Q: This site on AdhR, an HTH-type transcriptional regulator from Bacillota, mixes charged side chains with tyrosine rings and an exposed loop backbone. How can a 66-residue minibinder cover the nonpolar parts while satisfying the polar ones?

The target is: MYTVKEIAQKTNLTEHTIRYYTDKGLVPNIQRDKHNNRLFDEESLNWLIRVKYLKDCGMSIKDIKHFVDLYLEGDSSIPLRYEIILKYKEIAREQLEEAIRRVEFMEEKAKRYHRIINQVISDNRGAN

The starting binder is: EIELTPAFLDGFRRYMRRYRAFEANGLTPDDQVVLDKFSEKHFKGDVSRAEFLRLARKRPDLLAGL

Folding the sequences together gives this model.
């Protein structure tokens, strides 16, 4: 079992973010000690990692909670969970394509400036 | 589905201003919590970051002067 501090170090999340995710019901089966401190097991660690990736894809807290609730219903919800995963797979692909376009834009700019620099250097050598 | 009322547009522009400021320095999980709380307060959590970004891409004119 991990404390909030220990799980924060393992996930590279702040304690604030972890408490927010757990308060929103995004991490199933959170245990508490006699002092009401949150305790995390390996399954909770895995869920925090999944939530982190889903949030990086831009999934709302409401949609992540819906996914968690479906998971807790058991295997009958697997087809619905799959549809949600397919949706966010495509969103992640769109994000990748956008990043690729930004690289392509900057590569073209770099080529243009390289040609300009080479022309300026050539002209200056001739002006000895 | 998304109704572009003046109130929605004001909230959308304010959301995107915050998002762009965070993204310029690398969007952290704590930054995402700030954005999530903004969405909860002003949109009842009904609009995800992914949906705001799709709208921004589809309608860049709505962010003119931002």
């Amino acid at each position: 079992m991990y404390t909030v501090k220990e799980i924060a170090q393992k996930t590279n999340l702040t304690e604030h973010t972890i408490r927010y995710y757990t308060d929103k019901g995004l991490v199933p089966n959170i245990q508490r000690d006699k002092h009401n401190n949150r305790l995390f097991d390996e399954e909770s660690l895995n869920w925090l990692i999944r939530v982190k990736y889903l949030k990086d894809c831009g999934m709302s807290i409401k949609d992540i909670k819906h996914f968690v609730d479906l998971y807790l219903e058991g295997d009958s919800s697997i087809p619905l969970r799959y549809e949600i995963i397919l949706k966010y797979k495509e969103i992640a692909r769109e994000q990748l394509e956008e990043a690729i376009r930004r690289v392509e834009f900057m590569e073209e700019k770099a080529k243009r400036y390289h040609r300009i620099i080479n022309q300026v250097i050539s002209d200056n050598r001739g002006a000895n | 589905e998304i109704e572009l009322t003046p109130a929605f547009l004001d909230g959308f522009r304010r959301y995107m201003r915050r998002y762009r400021a965070f993204e310029a320095n690398g969007l952290t999980p704590d930054d995402q919590v700030v954005l999530d709380k903004f969405s909860e307060k002003h949109f009842k959590g009904d609009v995800s970051r992914a949906e705001f970004l799709r709208l921004a891409r589809k309608r860049p004119d709505l962010l003119a002067g931002l």

A: Mainly through its second and third helices and the loop between them. All structures and outcomes here are computed estimates that only experiments could confirm.

Q: In the binder's loop, Gly45 grazes target Ser60 and Lys62, and Ser48 rests against Ser60. Is Gly45Arg with Ser48Asn favourable or unfavourable for binding?

A: Neither; the prediction looks neutral, so the start remains the working design. Arg45 finds no lasting partner, while Asn48 meets target Gly58 and Met59 and hydrogen-bonds to Tyr88. Salt bridges to target Lys62 and Glu98 disappear, perhaps cancelling that gain.

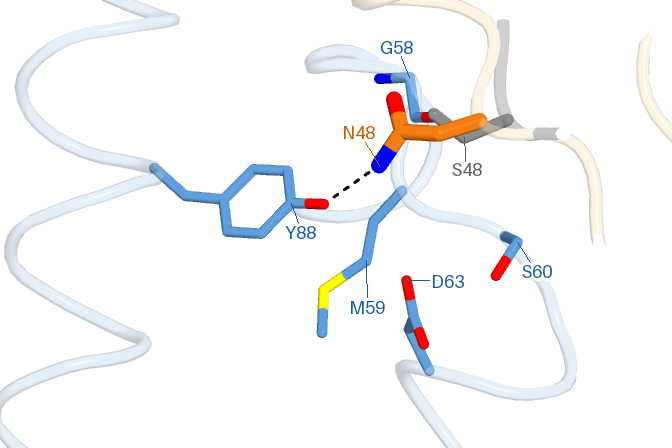
Ser48Asn near target Gly58, Met59 and Tyr88, with the old side chain gray, the new orange and target residues blue. Dashes in these pictures mark polar contacts in a single prediction; a bond that most other predictions lack is treated as absent in the text.

Q: On helix 2, Gln32 touches target Lys55 and hydrogen-bonds to Asp56; Asp36 salt-bridges to target Lys55 and touches Tyr20 and Ile61. How would Gln32Arg with Asp36Gln affect complex formation?

A: It is predicted to be disfavoured, with no reliable pose. Adding positive charge near Lys55 while removing its acidic partner may be responsible.

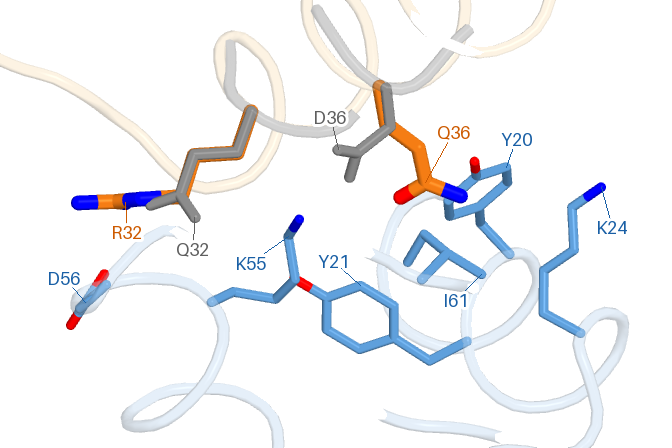
Gln32Arg and Asp36Gln, overlaid on the earlier pose, near target Tyr20, Lys55 and Asp56.

Q: Arg49, on helix 3, hydrogen-bonds to the backbone of target Lys55 and Asp56 and lies against Gly58. Does Arg49Glu, with Asp36Ser at the Lys55 bridge, reduce affinity?

A: Yes, predicted affinity decreases, and the placement becomes uncertain. Serine cannot keep the salt bridge, and glutamate cannot donate arginine's hydrogen bonds; either could matter.

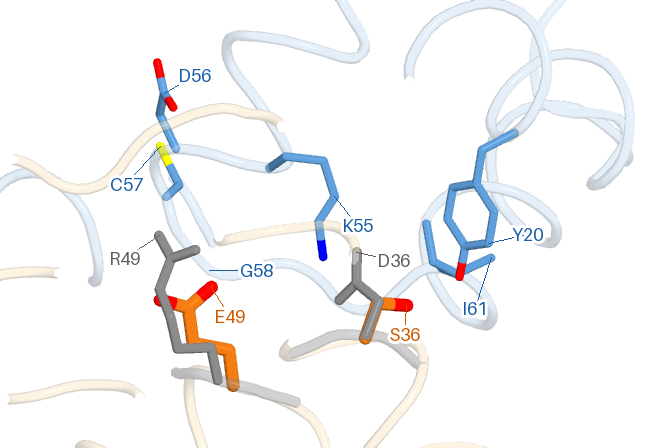
Arg49Glu and Asp36Ser, overlaid near target Lys55, Asp56 and Gly58.

Q: Val33, on helix 2, nestles against target Thr17 and Tyr20. What would you expect from Val33Ser, with Arg49Tyr replacing that backbone-binding arginine?

A: Expect weaker binding, likely. No convincing complex emerges; serine may sacrifice nonpolar contact, or tyrosine may fit poorly against the target's loop.

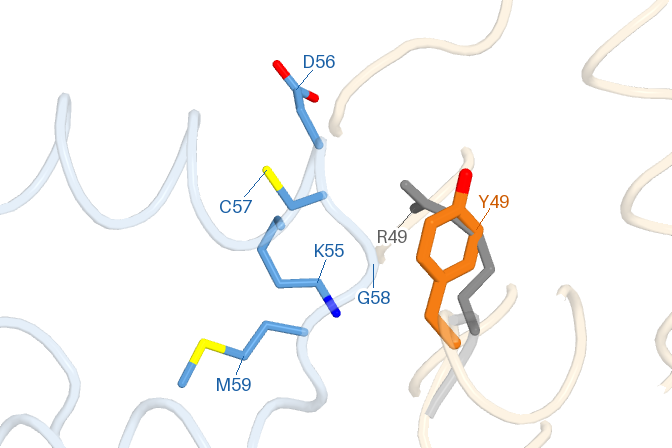
Arg49Tyr, overlaid near target Asp56 and Gly58.

Q: Binder Lys37, like Val33, leans on target Tyr20. Does the Val33Ile and Lys37Phe variant hold on more tightly?

A: Seemingly not; its modelled grip loosens. Its contacts are unresolved, but the extra bulk might crowd Tyr20.

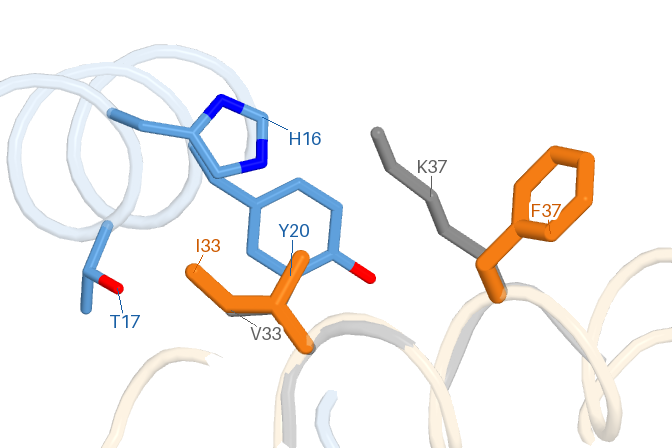
Val33Ile and Lys37Phe, overlaid near target His16, Thr17 and Tyr20.

Q: Arg54, on helix 3, salt-bridges to target Glu94. Is Arg54Glu, with Lys37Tyr at the Tyr20 contact, favourable or unfavourable?

A: Unfavourable, by prediction, and without a dependable pose. Glu54 could repel Glu94, and a ring at binder position 37 may again be awkward.

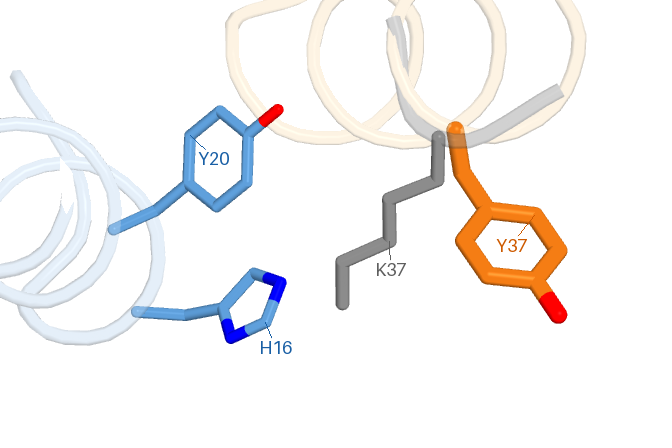
Lys37Tyr, overlaid near target His16 and Tyr20.

Q: Glu40, on helix 2, hydrogen-bonds to target Tyr20 and pairs with Lys24. Predict the outcome of Glu40Trp, with Gln32Lys beside target Lys55 and Asp56.

A: Complex formation is predicted to be disfavoured, and the geometry is unclear. Plausibly, Lys24 misses its countercharge, or the new lysine repels Lys55.

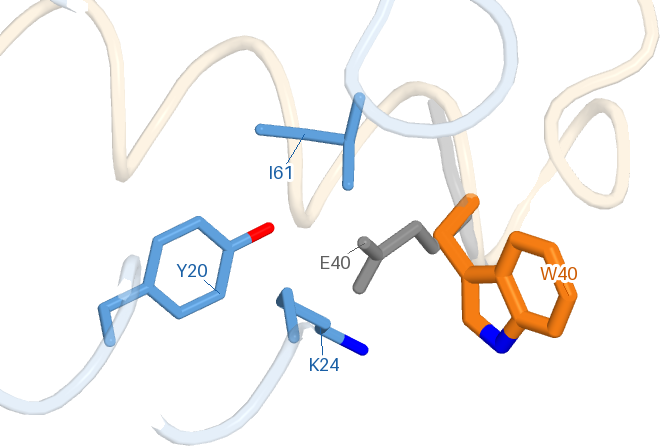
Glu40Trp, overlaid near target Tyr20, Lys24 and Ile61.

Q: On helix 3, Arg54 and Arg57 pair with target Glu94 and Glu98. Does Arg54Val with Arg57Ile reduce affinity?

A: No, computed affinity seems steady, and the start remains the working design. Val54 touches target Glu94, Ile57 meets Gln95 and Glu98, and binder Ser48 and Ala50 reach target Tyr88. These contacts may offset the lost bridges, which often contribute little when exposed to water.

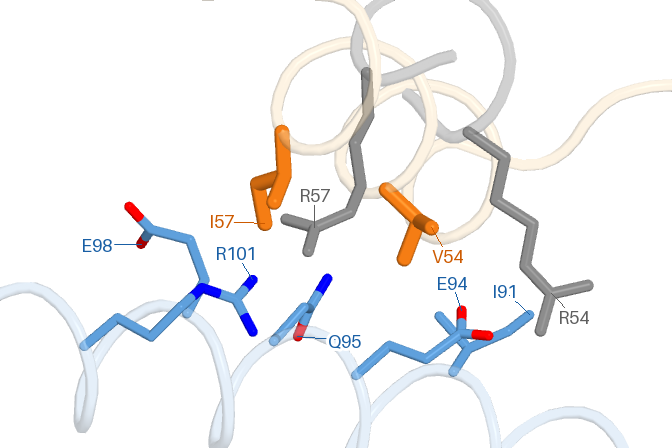
Arg54Val and Arg57Ile near target Glu94, Gln95 and Glu98.

Q: Arg14, on helix 1, has no stable target contact; Pro29, on helix 2, touches target Leu13. What would you expect from Arg14Glu with Pro29Asp?

A: Expect much stronger binding, probably; this becomes the working design. Asp29 keeps the Leu13 contact and salt-bridges to target Lys52, despite the like charge of nearby Asp56. The bridge is a plausible cause, though Glu14, also without a partner, could contribute indirectly.

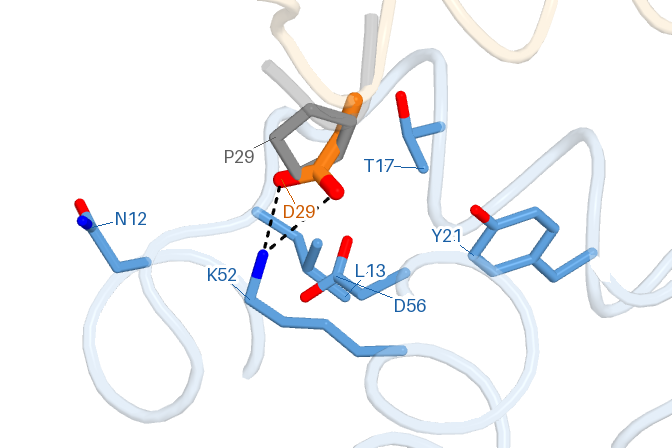
Pro29Asp near target Leu13, Lys52 and Asp56.

Q: Asn25, on helix 1, lacks a steady partner, while Arg49 binds the target backbone at Lys55, Asp56 and Gly58. Does the Asn25Arg and Arg49Met variant hold on more tightly?

A: Seemingly yes, in the prediction, and both substitutions carry forward. Met49 keeps only the packing and backbone hydrogen bond with Gly58, Arg25 makes no lasting contact, and binder Gln32 leaves target Lys55. The contacts do not explain the gain.

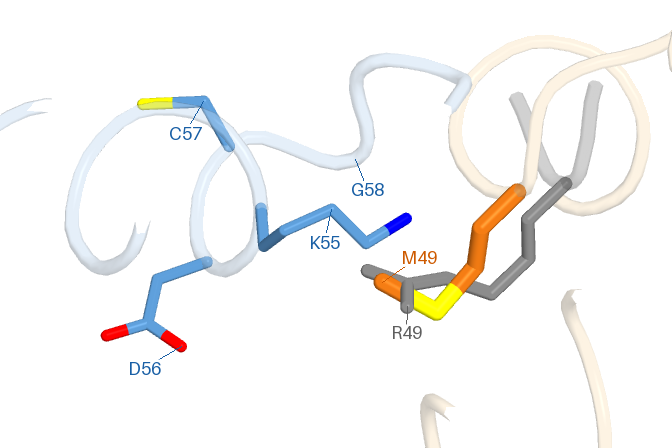
Arg49Met near target Lys55, Asp56 and Gly58.

Q: Binder Asp29 pairs with target Lys52, and Ser48 now hydrogen-bonds to target Tyr88. Is Asp29Gly with Ser48Ala favourable or unfavourable?

A: Strongly unfavourable, as computed, with no trustworthy pose. Neither replacement can make those polar interactions, and glycine may also loosen helix 2.

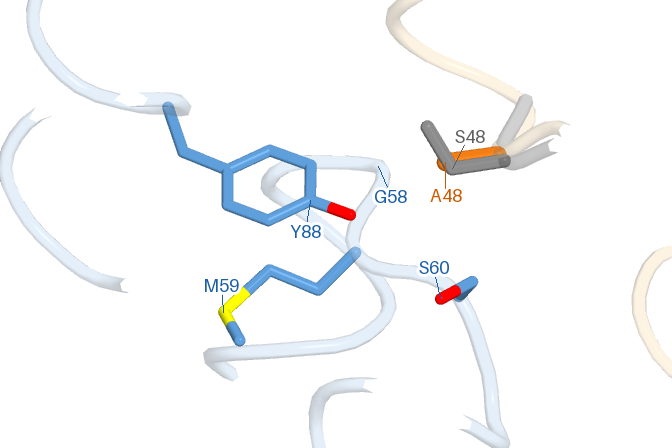
Ser48Ala near target Ser60 and Tyr88.

Q: Binder Gln32 still hydrogen-bonds to target Asp56. Predict the outcome of Gln32Arg, with Ser48Ile at the Tyr88 contact.

A: Complex formation is predicted to be heavily disfavoured. The binder cannot be placed reliably; branched, nonpolar isoleucine may suit this polar spot poorly, though Arg32 could share the blame.

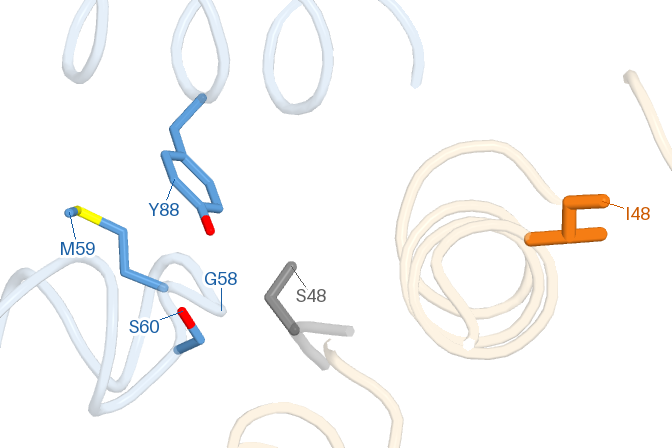
Ser48Ile, overlaid near target Met59, Ser60 and Tyr88.

Q: The binder's terminal Leu66 has no regular contact, whereas Ser48 touches target Ser60 and Tyr88. Does Ser48Gly with Leu66Gln reduce affinity?

A: Yes, modelled affinity seems to decrease. Gln66 stays unengaged, and Gly48 only brushes target Gly58 and Ser60, suggesting that serine's packing and hydroxyl are missed.

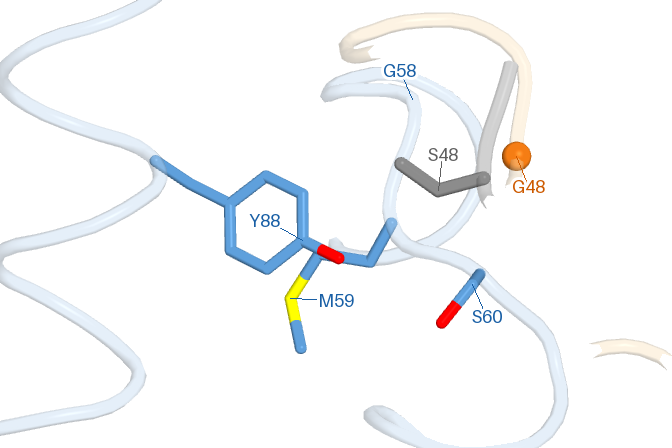
Ser48Gly near target Gly58, Ser60 and Tyr88.

Q: Glu51, on helix 3, salt-bridges to target Lys87, as Asp29 does to Lys52. What would you expect from Asp29Gln with Glu51Gln?

A: Expect weaker binding, likely. Gln29 hydrogen-bonds to target Tyr21, Asp56 and the Lys52 backbone, but Gln51 disengages, and binder Ser48 and Ala50 lose target Tyr88. The new bonds apparently cannot repay those contacts and both bridges.

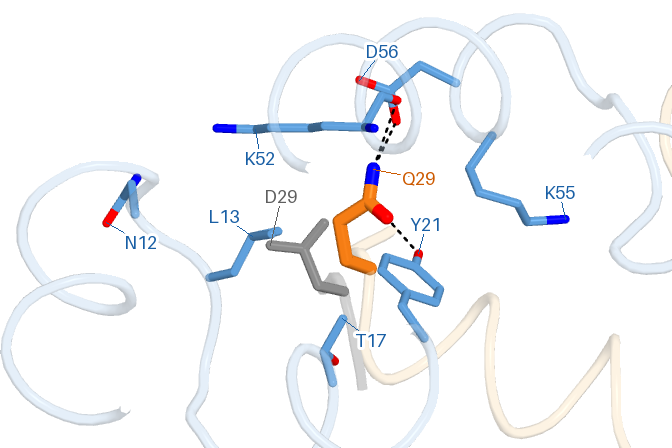
Asp29Gln near target Tyr21, Lys52 and Asp56.

Q: Binder Asp29 sits among target Leu13, Lys52 and Asp56, and Met49 lies against target Gly58. Does the Asp29Tyr and Met49Thr variant hold on more tightly?

A: Seemingly yes; its predicted grip tightens, making it the working design. Tyr29 packs against all three neighbours and hydrogen-bonds to Asp56, which binder Gln32 releases. Thr49 retains the Gly58 contacts, and binder Lys58 gains a bridge to target Glu94. Broader packing without acid-to-acid repulsion may help, though neither substitution is isolated.

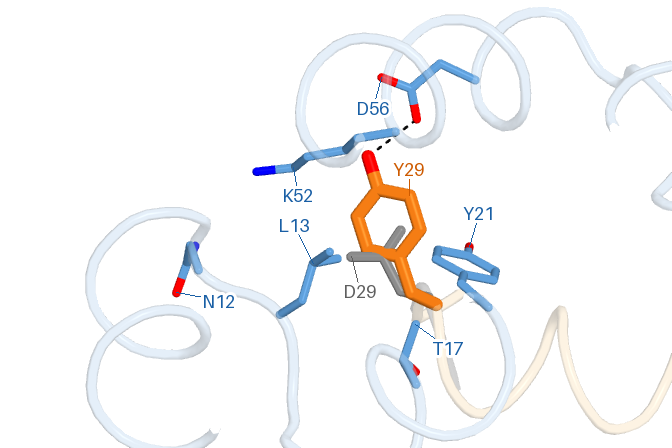
Asp29Tyr near target Leu13, Lys52 and Asp56.

Q: Binder Lys37 still rests on target Tyr20, and Glu40 pairs with target Lys24. Is Lys37Arg with Glu40Met favourable or unfavourable?

A: The prediction is unfavourable. Arg37 keeps the Tyr20 contact, but Met40 finds no steady partner, so the lost salt bridge is the likelier cause.

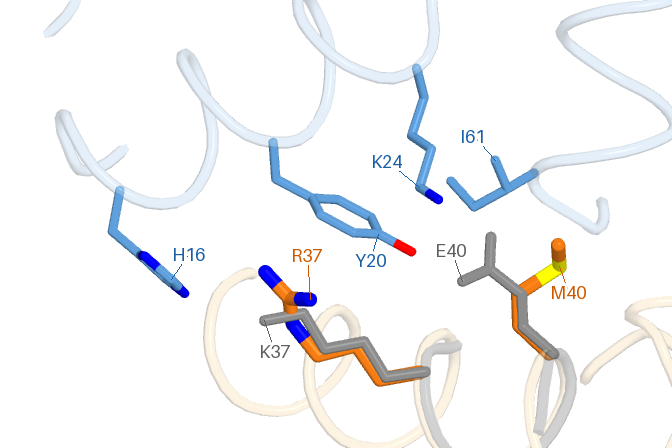
Lys37Arg and Glu40Met near target Tyr20 and Lys24.

Q: Arg18, on helix 1, makes no persistent contact; Ser48 touches target Met59 and Ser60 and hydrogen-bonds to Tyr88. Predict the outcome of Arg18Leu with Ser48Gly.

A: Complex formation is predicted to be disfavoured. Leu18 stays unengaged, Gly48 merely skims the target's loop, and binder Thr49's packing and Lys58's bridge are lost. Binder Glu51 picks up a hydrogen bond to Tyr88, apparently too little to replace serine.

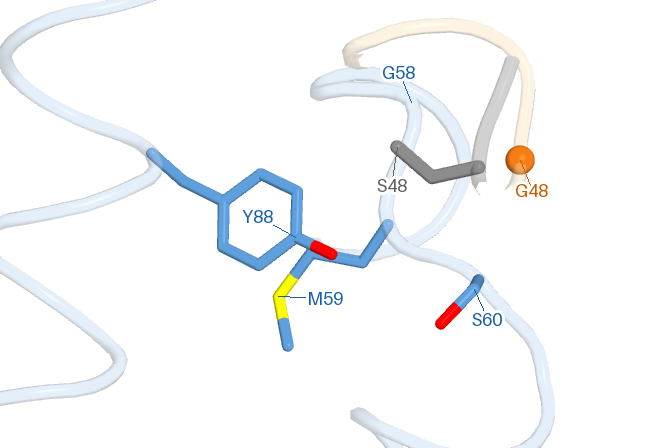
Ser48Gly near target Met59, Ser60 and Tyr88.

Q: Which design comes out best overall?

A: The one carrying Arg14Glu, Asn25Arg, Pro29Tyr and Arg49Thr, which is predicted to bind far better than the start.

Its sequence is: EIELTPAFLDGFREYMRRYRAFEARGLTYDDQVVLDKFSEKHFKGDVSTAEFLRLARKRPDLLAGL

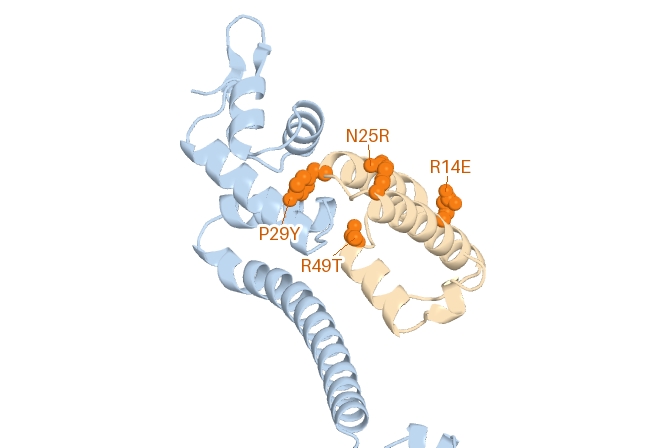
The final complex, target pale blue and binder pale orange, with side chains that differ from the start as orange spheres.

Q: What does this target want from a binder?

A: Since substitutions come in pairs, individual preferences are inferences. On helix 2, the predictions favour a side chain at 29 that combines packing with a polar bond, as tyrosine does. They also favour compact, nonpolar Val33 and flexible Lys37 against target Tyr20, and acids at 36 and 40 facing target lysines. Binder Asp30, never varied, hydrogen-bonds to target Thr14 and Thr17.

Further along, they favour a small hydrogen-bonding residue at 48 for target Tyr88, threonine or methionine at 49 with its backbone bonded to target Gly58, and an acid at 51 for target Lys87. Binder positions 54 and 57 accept arginines or branched nonpolar residues.

Designs are predicted to fare worse with positive charge at 32, rings at 37, the acids at 36, 40 or 51 removed, or glycine or a nonpolar side chain at 48.